The binder covers a largely helical surface of a DNA methyltransferase from Bacillales, made up of a glutamate-rich helix near the N-terminus, the loop that follows it, and a C-terminal stretch of basic and hydrophobic residues. The binder is an antibody Fv with a heavy chain (HC) and a light chain (LC), each numbered sequentially; residues with no chain label belong to the target. Nothing here is measured, and all structures and outcomes are computed predictions.

Target sequence: MDEELRESILGALEQVIDPELGIDIVNLGLVYDLDLDDSGKCTVTMTLTAMGCPLAGVIVDQVQTALRDLPEVKETEVNIVWNPPWSKDRLSRYAKIALGIS

Starting design: VH: QVQLVQSGAEVKKPGSSVKVSCKASGGPILFLFVHWVRQAPGQGLEWMGIIISKQGQTYYNQRFKGRVTITADESTSTAYMELSSLRSEDTAVYYCARLVDRKDDKEYKDVWGQGTLVTVSS VL: DIVMTQTPLSLSVTPGQPASISCRSSQSLDEGDGDFHLHWYLQKPGQSPQLLIYETTHRASGVPDRFSGSGSGTDFTLKISRVEAEDVGVYYCMQESHTTFTFGQGTKLEIK

Predicted starting complex, target first:
């Protein structure tokens, strides 16, 4: 996947807001990996900040919806992983400021 | 691909206000962490302020002493910068920008608008 | 307020020769997180600024290996190992400390 397409996918994923924190999954550092194969299947490997399993389905649906409008993406698979564990070091600096973490 | 397109050049009288728009295309602006930066003719870059979140959290350069107001409209993917009580020294090109904000974020690049010339004629 | 001071303010370089630009802050940029939030931008003639180096040492995407950044505390340096004609423009350091952001005055690089 070239860098321009990767940036477009990440930009679309900024629409996906963690409903408890009010910050998008990209600035929260929840996206671990993006893969797009030759058939147009995008695999988003990501985690969650808390063990709030009920929110996983909402976030997965939002990821799939956000990527549906990209013509290069024909199918989206979301792979939720817990390893490596998420930590606040993955937050963007502006996400830290927005959350009041310094 | 995200692009920032700014409103056109403006000529203003001292004491008036200007509101410059910055529209994102190719992605929603709400989570771009948009900065405003200006550059007077022949001068360097001067940071004005930032809008950080969807809730409209903002921080300003104190040199403007409350003359700057930065807002965003989610429905139009547009950020705005309003500068009030204009003086001739406010003549500048005004940029909106999304700047890189962490060392390991190789997926993000800075994105700058094309700039908006504001001329304040005395 | 943090003041960022660049030296030199102007330099003229023969193609193929190195260049070095210093940026000094009025206060330490050490926030205790192990990083110095100091960035370098290039504004080529007639263009918007563009990122070269972020977080003191990391090259932005598409920036050639001849650009490197270093520094700590109050003293930071941008180096160009071999200046090329397309490197002409004004170089700015920029610091971010919590919610405050400050550019240096700029360093104009010319080819002689």
């Amino acid at each position: 996947m070239d860098e321009e397409l990767r940036e477009s996918i990440l930009g679309a994923l900024e629409q996906v807001i963690d409903p408890e924190l009010g910050i998008d999954i990209v600035n929260l550092g929840l996206v671990y990996d993006l893969d797009l194969d030759d058939s147009g299947k995008c695999t988003v490997t990501m985690t969650l900040t808390a063990m709030g399993c009920p929110l996983a389905g909402v976030i997965v649906d939002q990821v799939q919806t956000a990527l549906r409008d990209l013509p290069e993406v024909k199918e989206t698979e979301v792979n939720i992983v817990w390893n490596p564990p998420w930590s606040k070091d993955r937050l963007s600096r502006y996400a830290k400021i927005a959350l009041g973490i310094s | 691909q995200v692009q920032l397109v700014q409103s056109g050049a403006e000529v203003k009288k001292p004491g008036s206000s200007v509101k410059v728009s910055c529209k994102a295309s190719g992605g929603p602006i709400l989570f771009l962490f948009v900065h405003w930066v200006r550059q007077a003719p022949g001068q360097g870059l001067e940071w004005m302020g930032i809008i950080i979140s969807k809730q409209g959290q903002t921080y300003y350069n104190q040199r403007f002493k409350g003359r700057v107001t930065i807002t965003a409209d989610e429905s139009t993917s547009t950020a705005y910068m309003e500068l009030s009580s204009l003086r001739s020294e406010d003549t500048a090109v005004y940029y909106c920008a999304r700047l890189v904000d962490r060392k390991d974020d190789k997926e993000y690049k800075d994105v700058w608008g094309q700039g908006t010339l504001v001329t304040v004629s005395s | 307020d943090i003041v960022m001071t660049q030296t030199p303010l102007s330099l003229s370089v023969t193609p193929g020769q190195p260049a070095s630009i210093s940026c000094r802050s009025s206060q330490s940029l050490d926030e205790g997180d192990g990083d110095f939030h100091l960035h370098w931008y290039l504004q080529k003639p007639g263009q918007s600024p563009q990122l070269l180096i972020y977080e003191t040492t990391h090259r932005a995407s598409g920036v050639p290996d001849r650009f490197s950044g270093s520094g700590s505390g109050t003293d930071f340096t941008l180096k160009i190992s071999r200046v090329e004609a397309e490197d002409v423009g004004v170089y700015y350091c920029m610091q971010e400390s919590h919610t405050t952001f400050t550019f240096g005055q700029g360093t104009k690089l010319e080819i002689k």

Incorporating K to E at HC position 109 and E to D at LC position 31 is predicted to reduce affinity. In the starting design, HC K109 forms a salt bridge with E7, and LC E31 forms one with R93. The variant has no reliable pose. An acid facing E7 and a shorter reach toward R93 could each hurt, but their effects cannot be separated. The starting design remains the working design.

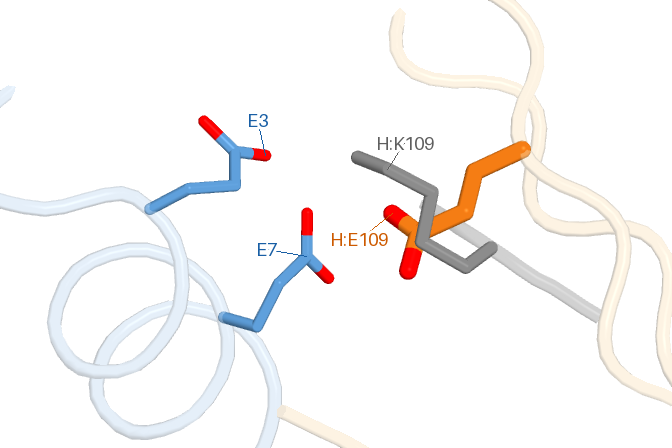
K to E at HC position 109 near E3 and E7, with the old side chain gray, the new one orange and target residues blue. The close-ups each come from a single predicted structure, whose polar contacts are dashed; the text goes by what most predictions agree on, which may be fewer bonds.

Introducing R to Y at HC position 102 is expected to lower binding. The arginine only grazes V26 and the variant cannot be placed with confidence, so the contacts do not explain the loss.

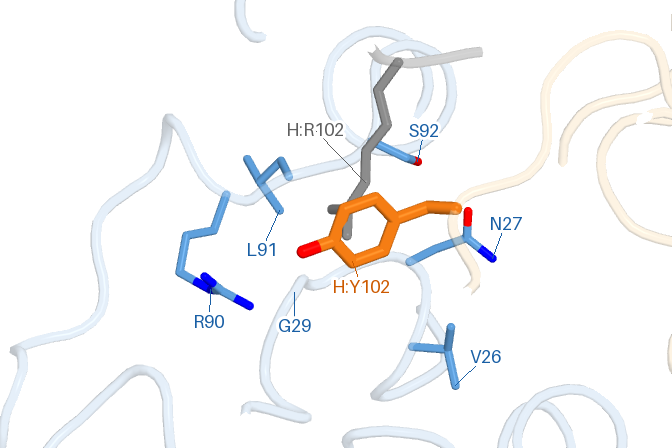
R to Y at HC position 102, overlaid on the earlier pose, with V26, N27 and R90 to S92.

The substitution D to S at HC position 101 weakens predicted binding. The aspartate rests against S92, while the serine variant has no dependable pose. Losing a negative charge near the basic stretch is a possible cause.

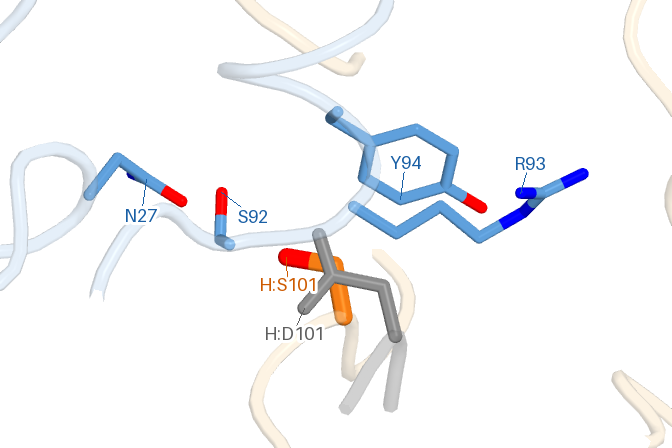
D to S at HC position 101, with N27, S92, R93 and Y94.

For R to D at HC position 98 with F to I at LC position 101, the computed binding verdict is unfavorable. HC R98 makes a salt bridge with E14, and LC F101 lies against Y94. The new pose is uncertain, and the reversed charge, the missing aromatic ring or both could be responsible.

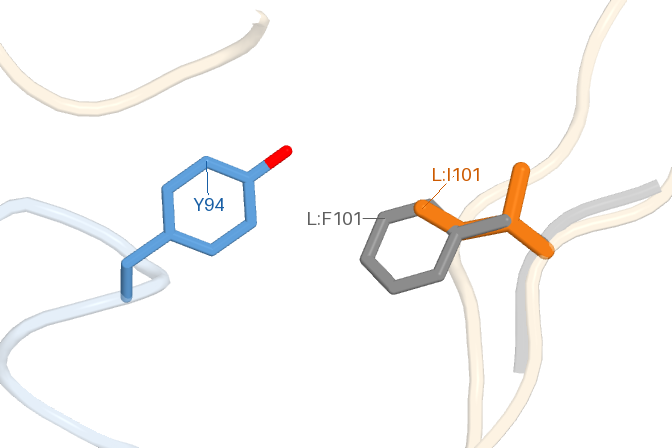
F to I at LC position 101, overlaid on the earlier pose, with Y94.

The binder with I to L at HC position 50 is a weaker predicted hit than the working design. The isoleucine just brushes Y94, and the variant finds no convincing pose. Since both side chains are hydrophobic and equal in size, their branching may matter here.

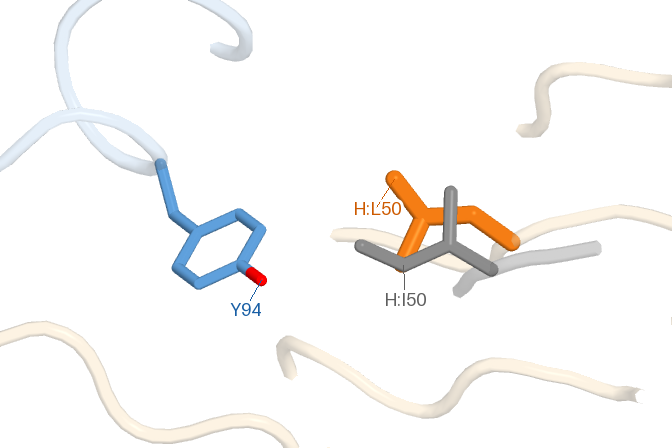
I to L at HC position 50, with Y94.

Incorporating K to Y at HC position 109 is predicted to boost affinity. The salt bridge to E7 becomes a hydrogen bond, while HC R102 now packs against E7 and pairs with its charge. HC Q57 gains a hydrogen bond to the A98 backbone, and LC E96 loses one to Y94. Tyrosine may help by keeping hold of E7 while leaving the ionic role to the arginine. This variant becomes the working design.

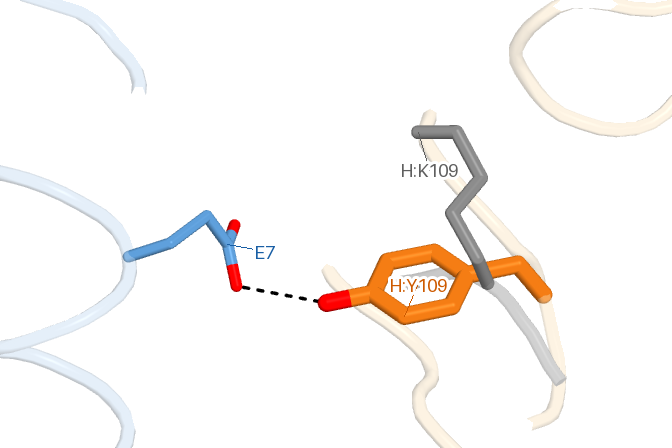
K to Y at HC position 109, with E7 and the old binder overlaid on the new pose.

Introducing L to I at HC position 32 is expected to lower binding. A faint contact with I17 gives way to one with D24, and HC R102 stops packing against E7. Branching closer to the backbone may shift the fit, and an aspartate offers little to a hydrophobic side chain.

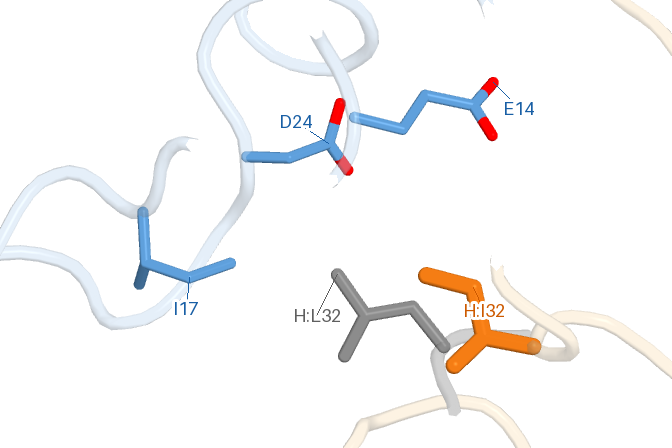
L to I at HC position 32, with E14, I17 and D24.

The substitution K to V at HC position 103 leaves predicted binding about unchanged. The lysine hydrogen bonds to the backbone of D89 and L91 but sits near the like-charged K96, whereas valine simply rests on S92. Lost bonds and relieved repulsion may cancel out. The working design keeps its lysine.

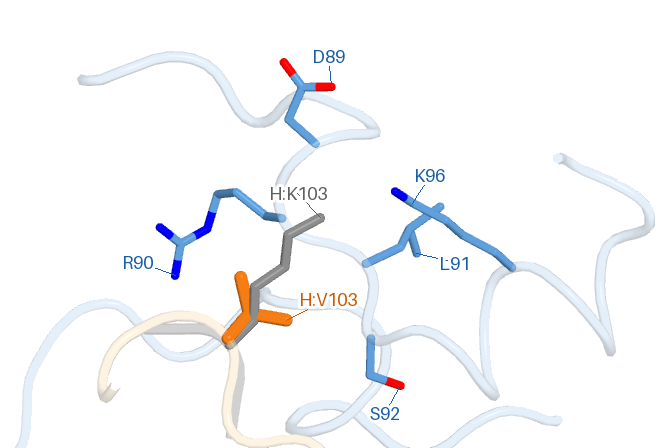
K to V at HC position 103, with D89 to S92 and K96.

Looking at Y to K at HC position 108, the modelled binding verdict is unfavorable. This tyrosine, which contacts E14 and V26 in the starting design, only skims R93 in the working design. The variant's pose is unresolved, so repulsion between lysine and R93 is only a conjecture.

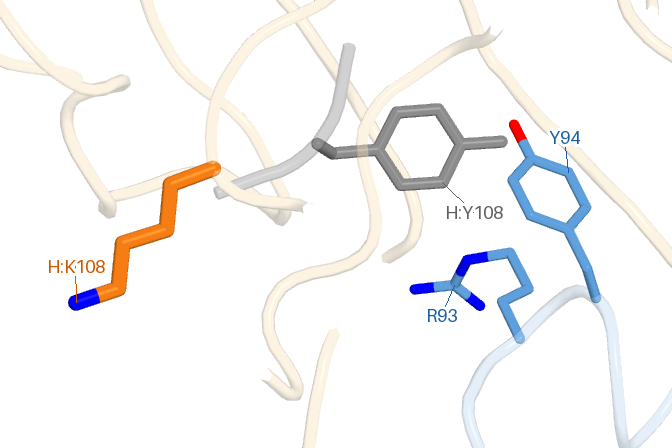
Y to K at HC position 108, with R93 and Y94.

The binder with D to S at HC position 101, now alongside HC Y109, is a weaker predicted hit than the working design. Here the aspartate both packs against S92 and hydrogen bonds to the R93 backbone. Serine again yields no reliable pose, suggesting that a short hydroxyl cannot stand in for the carboxylate.

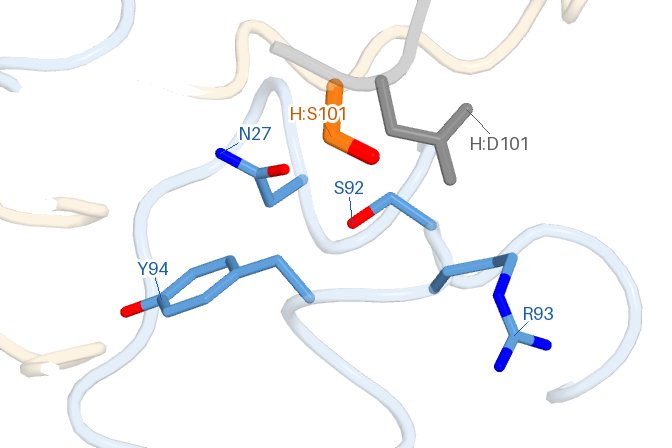
D to S at HC position 101, with N27 and S92 to Y94.

Incorporating V to S at HC position 100 and E to T at LC position 31 is predicted to reduce affinity sharply. HC V100 lightly touches E7, as LC E31 does R93 and S102, and the variant cannot be placed reliably. Such marginal contacts do not account for so large a loss.

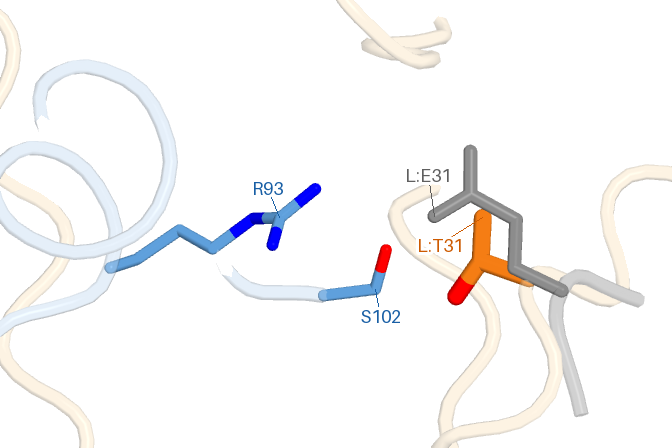
E to T at LC position 31, overlaid on the earlier pose, with R93 and S102.

Introducing L to N at HC position 30 and V to F at HC position 100 is expected to raise binding greatly. The leucine has no steady contact, but asparagine hydrogen bonds to D24 and the E14 backbone. Phenylalanine packs against E14 where valine only grazes E7. HC L32 also settles onto I23, and HC D105 no longer sits close to the like-charged E7. The amide and the larger ring both seem to use otherwise idle positions, though neither can be credited alone. Both are carried into the working design.

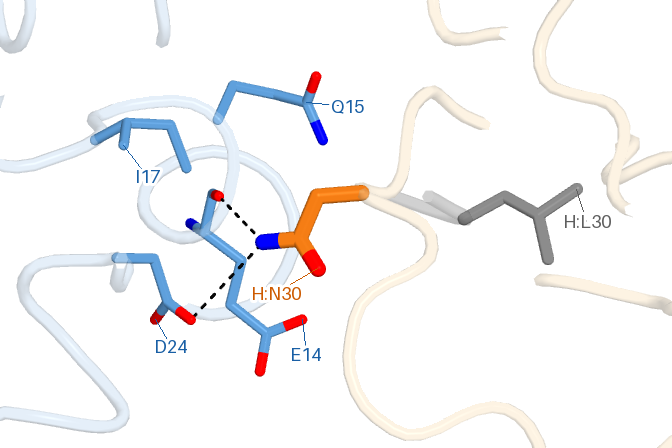
L to N at HC position 30, with E14, Q15, I17 and D24.

Combining K to P at HC position 103 with E to L at HC position 107 greatly weakens predicted binding. HC K103 bonds to the backbone of D89 and L91, HC E107 lies near the like-charged E3, and the variant has no trustworthy pose. Valine's earlier tolerance at HC position 103 argues against loss of the lysine as the sole cause. Proline may distort the loop, or the leucine may be harmful.

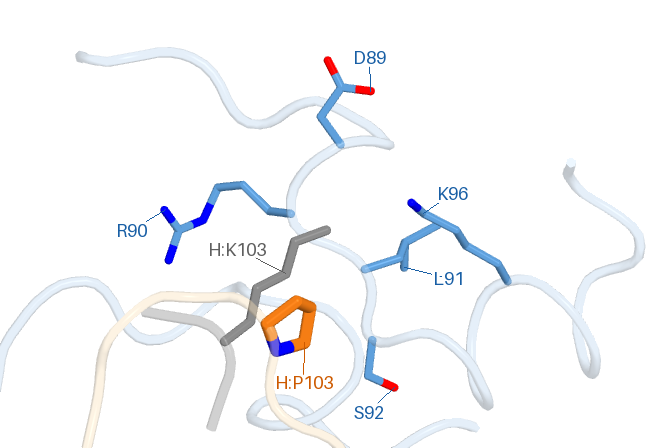
K to P at HC position 103, with D89 to S92 and K96.

For D to A at HC position 104 with T to A at LC position 56, the computed binding verdict is unfavorable. The salt bridge from HC D104 to R90 dwindles to a slight touch. HC P28 and HC L32 lose their packing against Q15 and I23 respectively, and HC K103 loses its bond to L91. LC position 56 has no steady target contact either way, making the lost bridge the likelier, though unproven, cause.

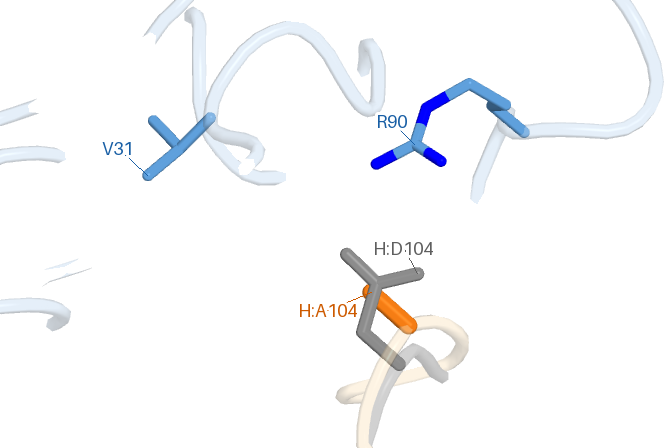
D to A at HC position 104, with V31 and R90.

The binder with P to T at HC position 28 and E to L at HC position 107 is a far weaker predicted hit than the working design. Threonine keeps the contact with Q15, leucine spreads across E3, R6, E7 and L10, and HC D101 reaches Y94. However, packing is lost between HC L32 and I23, HC L99 and Y94, and HC R102 and E7. Leucine may suit this mostly charged patch poorly, or the proline's rigidity may be missed.

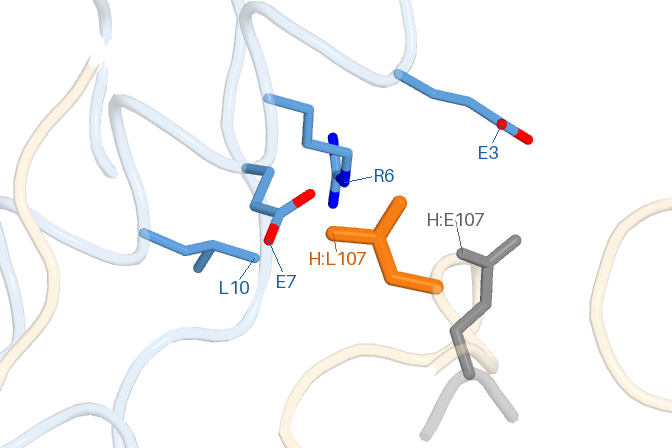
E to L at HC position 107, with E3, R6, E7 and L10.

Incorporating P to T at HC position 28 and R to Y at HC position 102 is predicted to reduce affinity sharply. The Q15 contact again survives. The arginine packs against E7 and L10 and forms salt bridges with E7 and E14, while tyrosine only lies against L10 and V26. HC Y109 also loses its hold on E7. The missing charge plausibly matters, in keeping with the earlier result for tyrosine alone, although threonine may contribute.

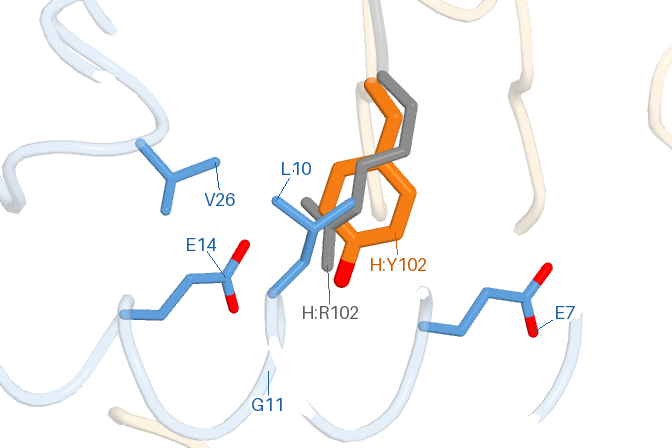
R to Y at HC position 102, with E7, L10, G11, E14 and V26.

Introducing F to A at HC position 33 is expected to lower binding. The ring spans I23, N27 and Y94, whereas alanine reaches only Y94. New packing of HC L32 against N27 and HC Q57 against A98 apparently fails to compensate, and HC D105 again comes close to the like-charged E7.

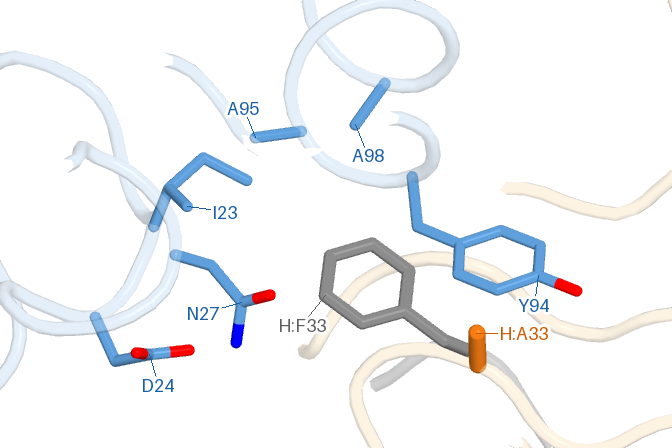
F to A at HC position 33, with I23, D24, N27, Y94, A95 and A98.

The best design carries L to N at HC position 30, V to F at HC position 100 and K to Y at HC position 109. It is predicted to bind far better than the starting design, and its modelled interface is moderately confident.

Final design: VH: QVQLVQSGAEVKKPGSSVKVSCKASGGPINFLFVHWVRQAPGQGLEWMGIIISKQGQTYYNQRFKGRVTITADESTSTAYMELSSLRSEDTAVYYCARLFDRKDDKEYYDVWGQGTLVTVSS VL: DIVMTQTPLSLSVTPGQPASISCRSSQSLDEGDGDFHLHWYLQKPGQSPQLLIYETTHRASGVPDRFSGSGSGTDFTLKISRVEAEDVGVYYCMQESHTTFTFGQGTKLEIK

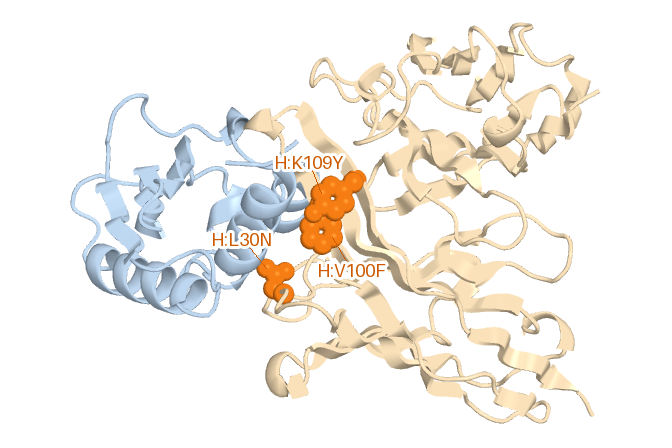
The whole final complex, with the target pale blue, the binder pale orange and side chains that differ from the start as orange spheres.

On the target's acidic helix, the predictions favor arginines at HC positions 98 and 102, facing E14 and E7, with a hydrogen-bonding tyrosine at HC position 109. They also favor, as a pair, an amide at HC position 30 that reaches D24 and the E14 backbone, and an aromatic ring at HC position 100 against E14. Around I23 and Y94 they prefer hydrophobic side chains of particular size and shape, namely HC L32, HC F33 and HC I50, with less direct support for LC F101. The basic stretch is best met with acids: HC D101 at the R93 backbone, HC D104 at R90, and LC E31, LC D33 and LC E96 around R93, though only HC D101 is tested alone. HC position 103 tolerates valine.

The predictions argue against removing or reversing paired charges, shrinking the aromatic contacts, or treating leucine and isoleucine as interchangeable. Threonine at HC position 28, proline at HC position 103 and leucine at HC position 107 appear only in paired substitutions, all with much weaker predicted binding, and deserve caution. Added contact at one position should be weighed against what the rest of the interface loses.